How does a small protein grip a surface where greasy side chains lie among charges and exposed backbone? Covering the greasy parts is favorable, but polar groups stripped of water need new partners. This is the problem posed by TsaE, a tRNA threonylcarbamoyladenosine biosynthesis protein from Bacillota.

Target sequence: MAETVYCADTAATETLGRNLGALCREGDVFLLNGDLGTGKTCLVTAASTALGVDPQEVTSPTFSLMNVYHGKTLNIKHFDLYRINWPEELEDIGFSEYAGGDGVTFIEWAELFPDYMPEENLELKFTRKGEGREVELLPHGRRYEELARALLAPKGREG

Starting binder, a helical miniprotein of 88 residues: QSPAEELFMRIKELWMMFAQGREIPNVDERAARLIELIRKILKEDPEMKEKLKKVFERRARYLEKYAENSPNARALREIILRLLEALQ

The predicted pose of the binder on its target:
Amino acid sequence: MAETVYCADTAATETLGRNLGALCREGDVFLLNGDLGTGKTCLVTAASTALGVDPQEVTSPTFSLMNVYHGKTLNIKHFDLYRINWPEELEDIGFSEYAGGDGVTFIEWAELFPDYMPEENLELKFTRKGEGREVELLPHGRRYEELARALLAPKGREG
Amino acid sequence: QSPAEELFMRIKELWMMFAQGREIPNVDERAARLIELIRKILKEDPEMKEKLKKVFERRARYLEKYAENSPNARALREIILRLLEALQ
Repeated sequence: MAETVYCADTAATETLGRNLGALCREGDVFLLNGDLGTGKTCLVTAASTALGVDPQEVTSPTFSLMNVYHGKTLNIKHFDLYRINWPEELEDIGFSEYAGGDGVTFIEWAELFPDYMPEENLELKFTRKGEGREVELLPHGRRYEELARALLAPKGREG
Repeated sequence: QSPAEELFMRIKELWMMFAQGREIPNVDERAARLIELIRKILKEDPEMKEKLKKVFERRARYLEKYAENSPNARALREIILRLLEALQ
């Protein structure tokens, strides 16, 4: 059974992101898969804001390939692999050293190189559906199964 | 654009089709074009043979777990395996 969240608008995507940010722990890895304009960076902004990052600091790393944001207790590493064409280029940006290490890692366009991603992660698949977006949660590893379950729980139980 | 750049771009496009759950049509024609690009690359830089082989072997192993139940994974894996044959 697919575990999905329907986001009718930007505000719903932001709520999902804030809830995700509240559940983050050191070492967490999130794969943000889906087409351009489906809300991936919006989700990262909301999650980073929940971790204490100034939202004006969060920008799409499509051209920089990686950004680092400093949260209150956790740093956030934010990758965008869209402009990477071949796996050797991942070494040029230090991907293997930074992905899945200290802090929390968000990786946009991870589906281009799934064979190079950390084995344990939470994959979020963004799909346009009607006027909104559907976000499918695909956990890989026990930590992420528990995280996905917590994320799908009613809002009043996050605290 | 160089033959290597074209090869990488075309493989990336196919990989995106797979990731999006899209059908990958014209397997024979696509494989033939990619093999032609590989031959041009190896004529100019024979050392690329082992680099390409390592990447394609890793990708074929990844696709193997999806190939039984996914027509687009089977199509992409078939293309990759033909490229590996051309690299032998």

Every structure and binding verdict here comes from computation, not measurement. The binder presents helices 1 and 3 to the target, chiefly around Trp86 and the stretch from Glu111 to Tyr116. Each round mutates the baseline, the best design so far, and is judged against it.

Round 1. Are p.Phe8Leu and p.Arg59Trp predicted to undermine what the baseline already does well?

Result: Yes, severely, and the variant cannot be placed reliably on the target. In the baseline, binder Phe8 rests against target Trp86, while binder Arg59 forms a salt bridge with target Asp115 and a hydrogen bond to the Leu112 backbone. Leucine offers less surface and tryptophan has no charge, so either could be responsible.

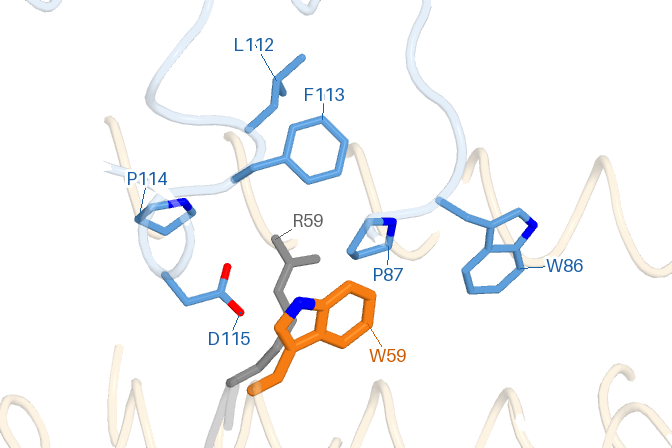
The p.Arg59Trp site near target Leu112 and Asp115, with the old side chain gray, the new one orange and target residues blue. These views use one predicted model apiece and draw its polar contacts as dashes; a bond that most other predictions lack is treated as absent in the text.

Round 2. Is predicted binding enhanced by p.Trp15Phe with p.Arg58His?

Result: No, diminished. Binder Trp15 touches target Leu112 and Pro114 and hydrogen-bonds to the Glu111 and Leu112 backbone, whereas phenylalanine makes no lasting contact. Binder His58 stays against target Asp115 and Tyr116 but lacks arginine's bond to the Asp115 backbone. Binder Ile11 and Phe56 also leave target Trp86.

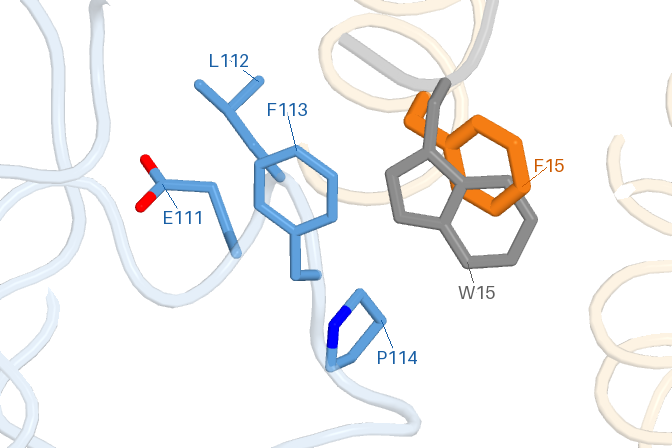
The p.Trp15Phe site beside target Glu111, Leu112 and Pro114.

Round 3. Hypothetically, would p.Ile11Leu with p.Arg58Lys make binding worse or better?

Result: Much worse, by prediction, with no dependable bound structure. Leucine branches differently from binder Ile11, which lies against target Trp86. Lysine keeps the charge of binder Arg58 but lacks its flat guanidinium group beside target Asp115 and Tyr116. The original contacts do not explain so large a loss from such mild changes.

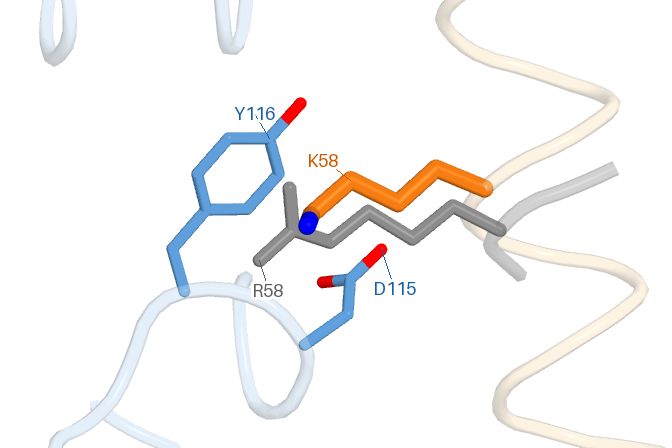
The p.Arg58Lys site beside target Asp115 and Tyr116.

Round 4. Predict the direction in which p.Ile11Arg and p.Ala19Gly shift affinity.

Result: Steeply downward; affinity likely drops, and the binder's placement becomes uncertain. Arginine brings a charge to a position that makes nonpolar contact with target Trp86. Glycine removes the methyl group with which binder Ala19 meets target Glu111, and it also tends to loosen helices.

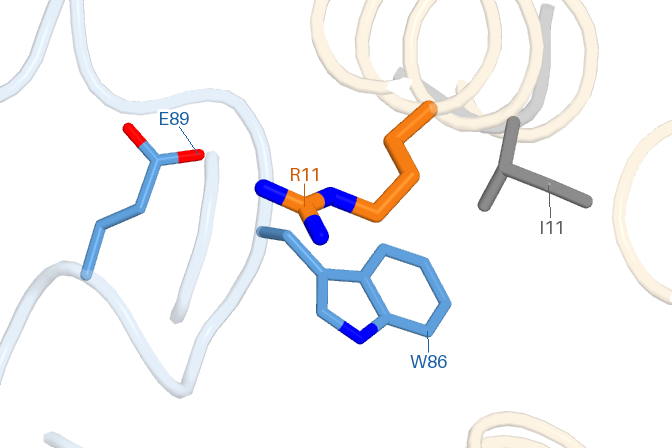
The p.Ile11Arg site near target Trp86 and Glu89, overlaid on the baseline pose.

Round 5. Might the variant with p.Ile11Leu and p.Lys12Leu be expected to bind more poorly?

Result: Yes, far poorer binding is expected, and no trustworthy complex emerges. Binder Lys12 hydrogen-bonds to target Asn85 and the backbone of Tyr82 and Ile84, which a leucine side chain cannot do. However, p.Ile11Leu, beside target Trp86, also appears in round 3 and may share the blame.

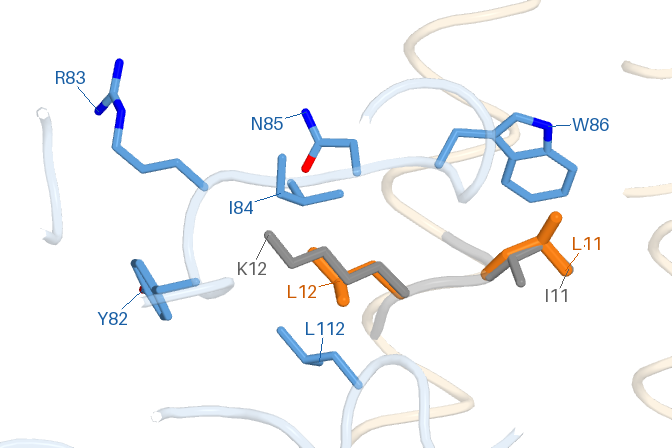
The p.Lys12Leu and p.Ile11Leu sites along target Tyr82 to Trp86, overlaid on the baseline pose.

Round 6. Are p.Lys12His and p.Met16Trp predicted to undermine the baseline's hold?

Result: Yes, badly, leaving the binding mode unresolved. Histidine is shorter than lysine and mostly neutral, so it probably cannot serve the same target loop. Tryptophan may be too bulky where binder Met16 fits against target Trp109 and Leu112.

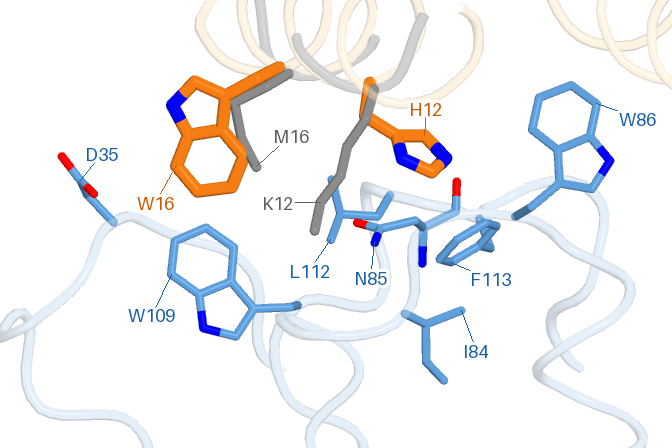
The p.Lys12His and p.Met16Trp sites near target Asn85, Trp109 and Leu112, overlaid on the baseline pose.

Round 7. Is modelled binding enhanced by p.Ala19Gly with p.Lys51Glu?

Result: No, greatly diminished, with no settled position on the target. Binder Lys51 only grazes target Glu88, but glutamate would set one negative charge near another. As in round 4, glycine also removes the binder methyl group beside target Glu111.

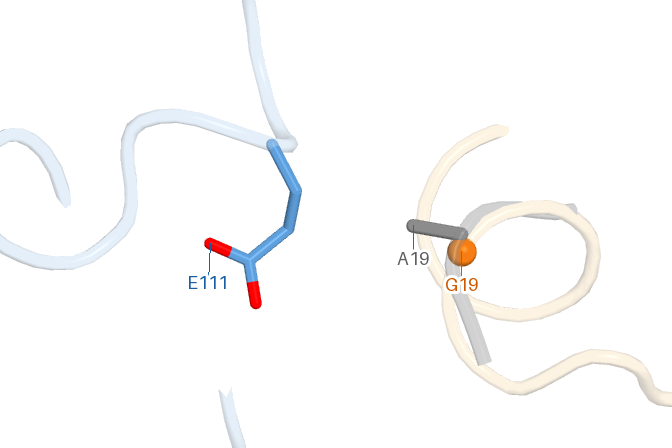
The p.Ala19Gly site beside target Glu111, overlaid on the baseline pose.

Round 8. Hypothetically, would p.Trp15Met with p.Lys51Arg make binding worse or better?

Result: Better, by prediction, and this becomes the baseline. Binder Met15 gives up tryptophan's hydrogen bonds but, unlike Phe15, keeps contact with target Leu112 and Pro114, perhaps because it is flexible. Binder Arg51 turns a glancing touch into a salt bridge with target Glu88.

Elsewhere, binder Met16 reaches target Glu111, binder Met48 meets target Trp86, and the binder's Ala19 backbone hydrogen-bonds to target Lys125. Binder Ile11 and Phe56 leave Trp86, as in round 2, and binder Arg59 loses its bond to target Leu112. Neither mutation can claim the gain alone.

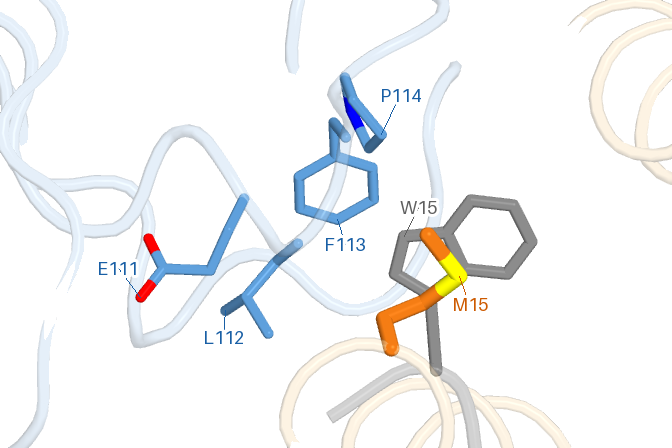
The p.Trp15Met site beside target Leu112 and Pro114.

Round 9. Predict the direction in which p.Leu52Phe and p.Arg58Phe shift affinity.

Result: Upward; affinity likely rises, and both are carried forward. Binder Phe52 takes over leucine's contact with target Trp86. Binder Phe58 lies against target Asp115 and Tyr116 without arginine's hydrogen bond. Broad, nonpolar rings plausibly suit these aromatic neighbors. Binder Arg51 now touches Trp86 too, and binder Arg59 regains its bond to the target's Leu112 backbone.

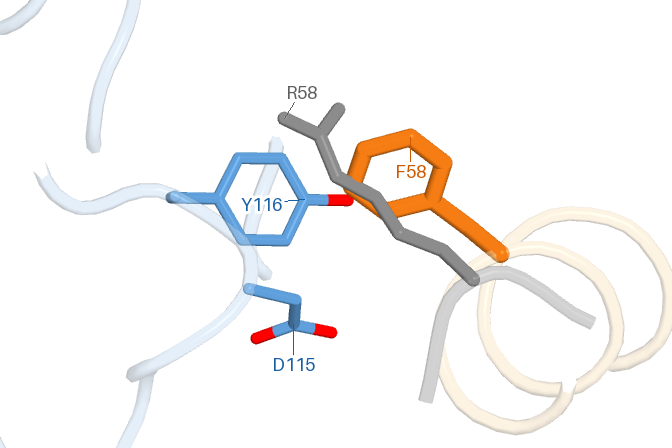
The p.Arg58Phe site beside target Asp115 and Tyr116.

Round 10. Might the variant with p.Phe8Tyr and p.Arg51Ala be expected to bind more poorly?

Result: Yes, much poorer binding is expected, and no reliable arrangement is found. Binder Phe8 sits against target Asn85 and Trp86, where an added hydroxyl may lack room or a partner. Alanine removes the long side chain that binder Arg51 lays against Trp86.

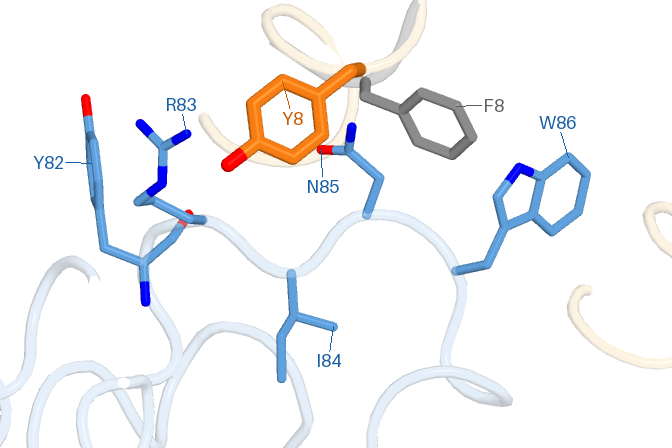
The p.Phe8Tyr site near target Asn85 and Trp86, overlaid on the baseline pose.

Round 11. Are p.Ala4Glu and p.Met16Leu predicted to undermine the baseline's strengths?

Result: No, they build on them, and both join the baseline. Binder Ala4 makes no persistent contact, whereas glutamate hydrogen-bonds to target Trp86, whose ring NH is a natural donor. Binder Leu16 keeps methionine's contacts with target Trp109 and Leu112 and adds Glu111, which the preceding baseline misses from this position. Binder Lys12 also settles against target Asn85. The new bond, a snugger fit or both may account for the gain.

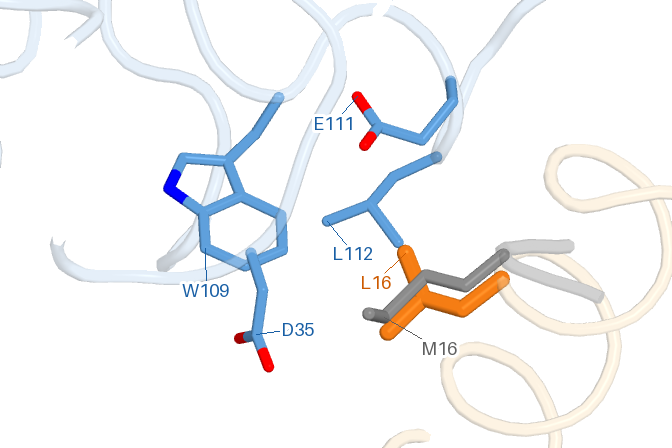
The p.Met16Leu site beside target Trp109, Glu111 and Leu112.

Round 12. Is predicted binding enhanced by p.Lys53Arg with p.Asn72Ser?

Result: No, essentially unaltered, so the baseline stands. Binder positions 53, in helix 3, and 72, in helix 4, do not engage the target consistently before or after mutation, which probably explains the indifference.

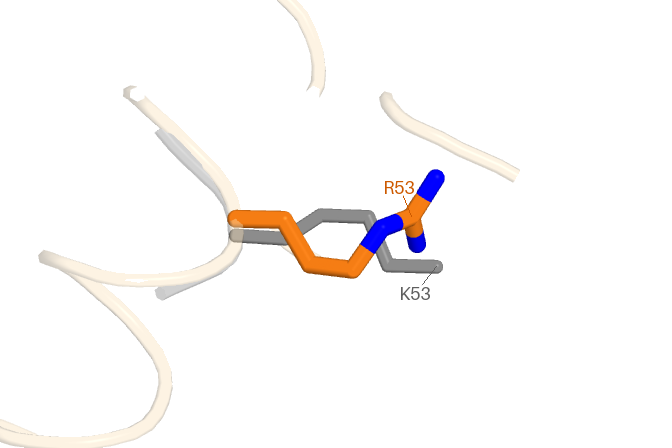
The p.Lys53Arg site, with no target residue near enough to draw.

Round 13. Hypothetically, would p.Phe8Thr with p.Arg51Tyr make binding worse or better?

Result: Far worse, by prediction, and the complex is left in doubt. Threonine is small and a poor helix former, an unlikely substitute for binder Phe8 against target Asn85 and Trp86. Tyrosine might touch Trp86 as binder Arg51 does, but cannot reproduce its salt bridge with target Glu88.

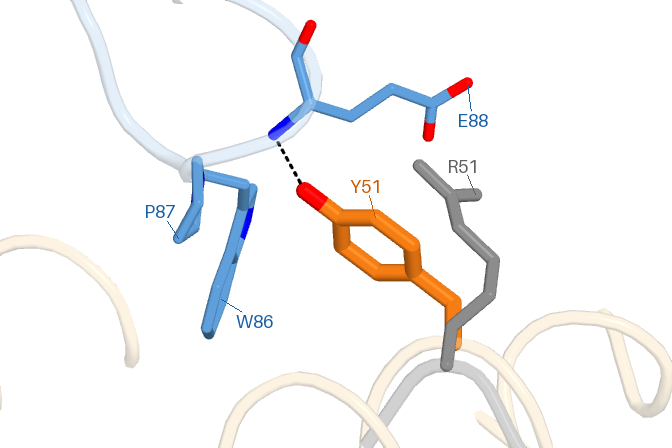
The p.Arg51Tyr site near target Trp86 and Glu88.

Round 14. Predict the direction in which p.Val55Tyr and p.Tyr62Arg shift affinity.

Result: Sharply downward; affinity likely drops. Binder Tyr55 touches target Trp86 and Pro87, as valine does, but may crowd them. Binder Arg62 gives up tyrosine's contact with target Pro114 and forms a salt bridge with Asp115, while binder Arg59 loses its own. The new ion pair thus appears merely to replace an existing one.

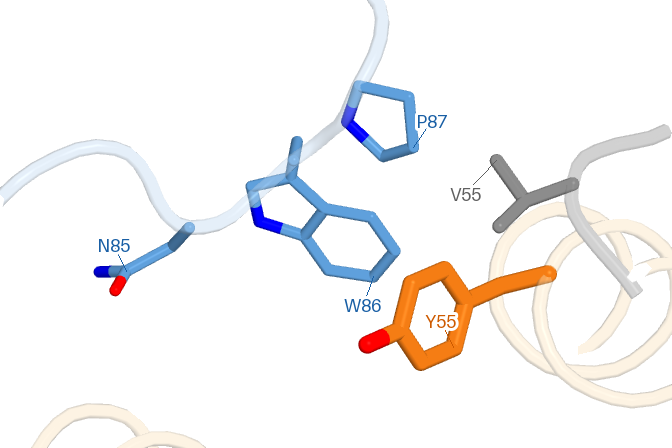
The p.Val55Tyr site beside target Trp86 and Pro87.

Round 15. Might the variant with p.Arg51Gln and p.Phe52Ile be expected to bind more poorly?

Result: Yes, far poorer binding is expected. Binder Gln51 trades the salt bridge with target Glu88 for a neutral hydrogen bond and leaves Trp86. Binder Ile52 still meets Trp86, though with a smaller side chain, and binder Lys12 no longer nestles against target Asn85. Weaker charge pairing and thinner cover of Trp86 may both contribute.

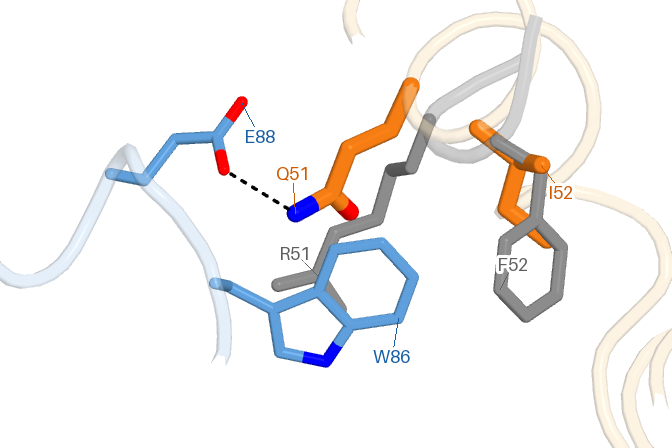
The p.Arg51Gln and p.Phe52Ile sites near target Trp86 and Glu88.

Round 16. Are p.Phe52Tyr and p.Tyr62Glu predicted to undermine what the baseline does well?

Result: Yes, heavily. Binder Tyr52 keeps the contact with target Trp86. Binder Glu62 still touches target Pro114 and Asp115 and gains a hydrogen bond to the Asp115 backbone, but puts like charges close together. Binder Arg59 loses its salt bridge, binder Phe58 leaves Asp115, and binder Glu4 loses its bond to Trp86. New contacts, including binder Gln20 with target Asp35 and binder Phe58 with target Pro87, evidently do not compensate.

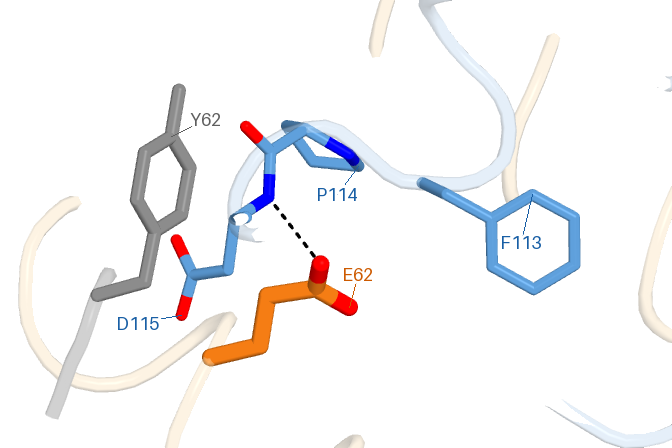
The p.Tyr62Glu site beside target Pro114 and Asp115.

Round 17. Is modelled binding enhanced by p.Val55Asn with p.Tyr62Glu?

Result: No, strongly diminished. Binder Asn55 stays against target Trp86 and Pro87 and adds a hydrogen bond to the Glu88 backbone, while binder Lys54 gains a salt bridge with Glu88. Yet binder Glu62 again sits by target Asp115, and the Arg59 salt bridge and Glu4 hydrogen bond again vanish from the binder's contacts. The repetition points toward charge repulsion, although p.Tyr62Glu is never tested alone.

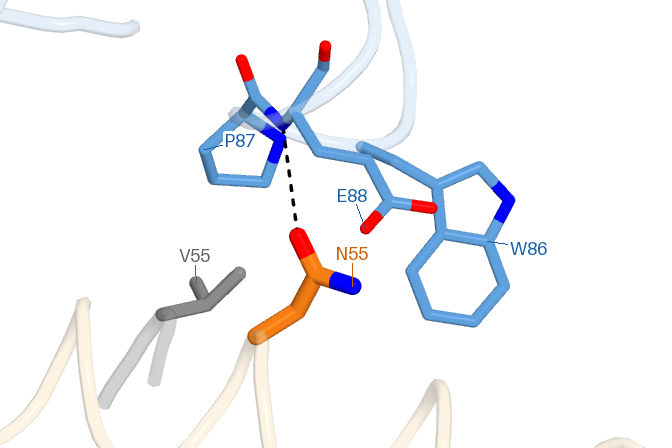
The p.Val55Asn site near target Trp86, Pro87 and Glu88.

The best design overall comes from round 11 and carries p.Ala4Glu, p.Trp15Met, p.Met16Leu, p.Lys51Arg, p.Leu52Phe and p.Arg58Phe. Its interface is modelled with confidence, and it is predicted to bind far better than the starting design.

Final sequence: QSPEEELFMRIKELMLMFAQGREIPNVDERAARLIELIRKILKEDPEMKERFKKVFEFRARYLEKYAENSPNARALREIILRLLEALQ

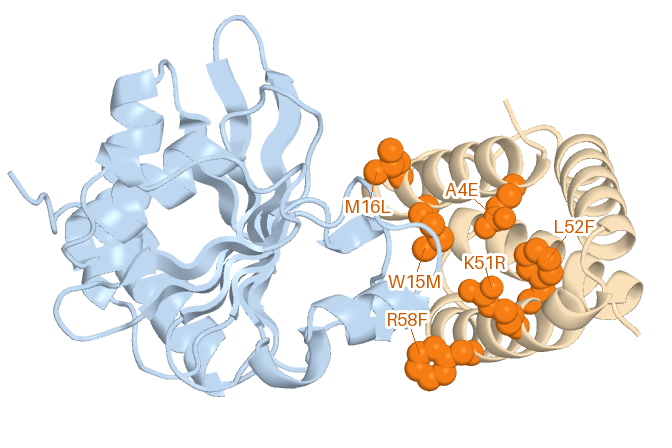
The whole final complex, with the target pale blue, the binder pale orange and side chains that differ from the start as orange spheres.

What does this target want? Because mutations come in pairs, individual preferences remain inferences. The predictions favor surrounding target Trp86 with nonpolar binder side chains (Phe8, Met48, Phe52 and compact Val55), with Glu4 accepting a hydrogen bond. Along target Trp109 to Pro114, they favor medium-sized aliphatic residues, binder Met15 and Leu16, followed by small Ala19. Over target Pro114 to Tyr116, they favor aromatic rings, binder Phe58 and Tyr62.

They also favor well-placed positive charges: binder Lys12 for the target's Tyr82 to Asn85 loop, Arg51 for target Glu88 and Arg59 for target Asp115. They disfavor acids facing those acidic target residues and, on the binder, glycine at 19, great bulk at 16 or 55, and replacement of Phe8, Ile11, Lys12 or Tyr62. An extra polar bond appears to be worth little if it comes at the expense of these established contacts.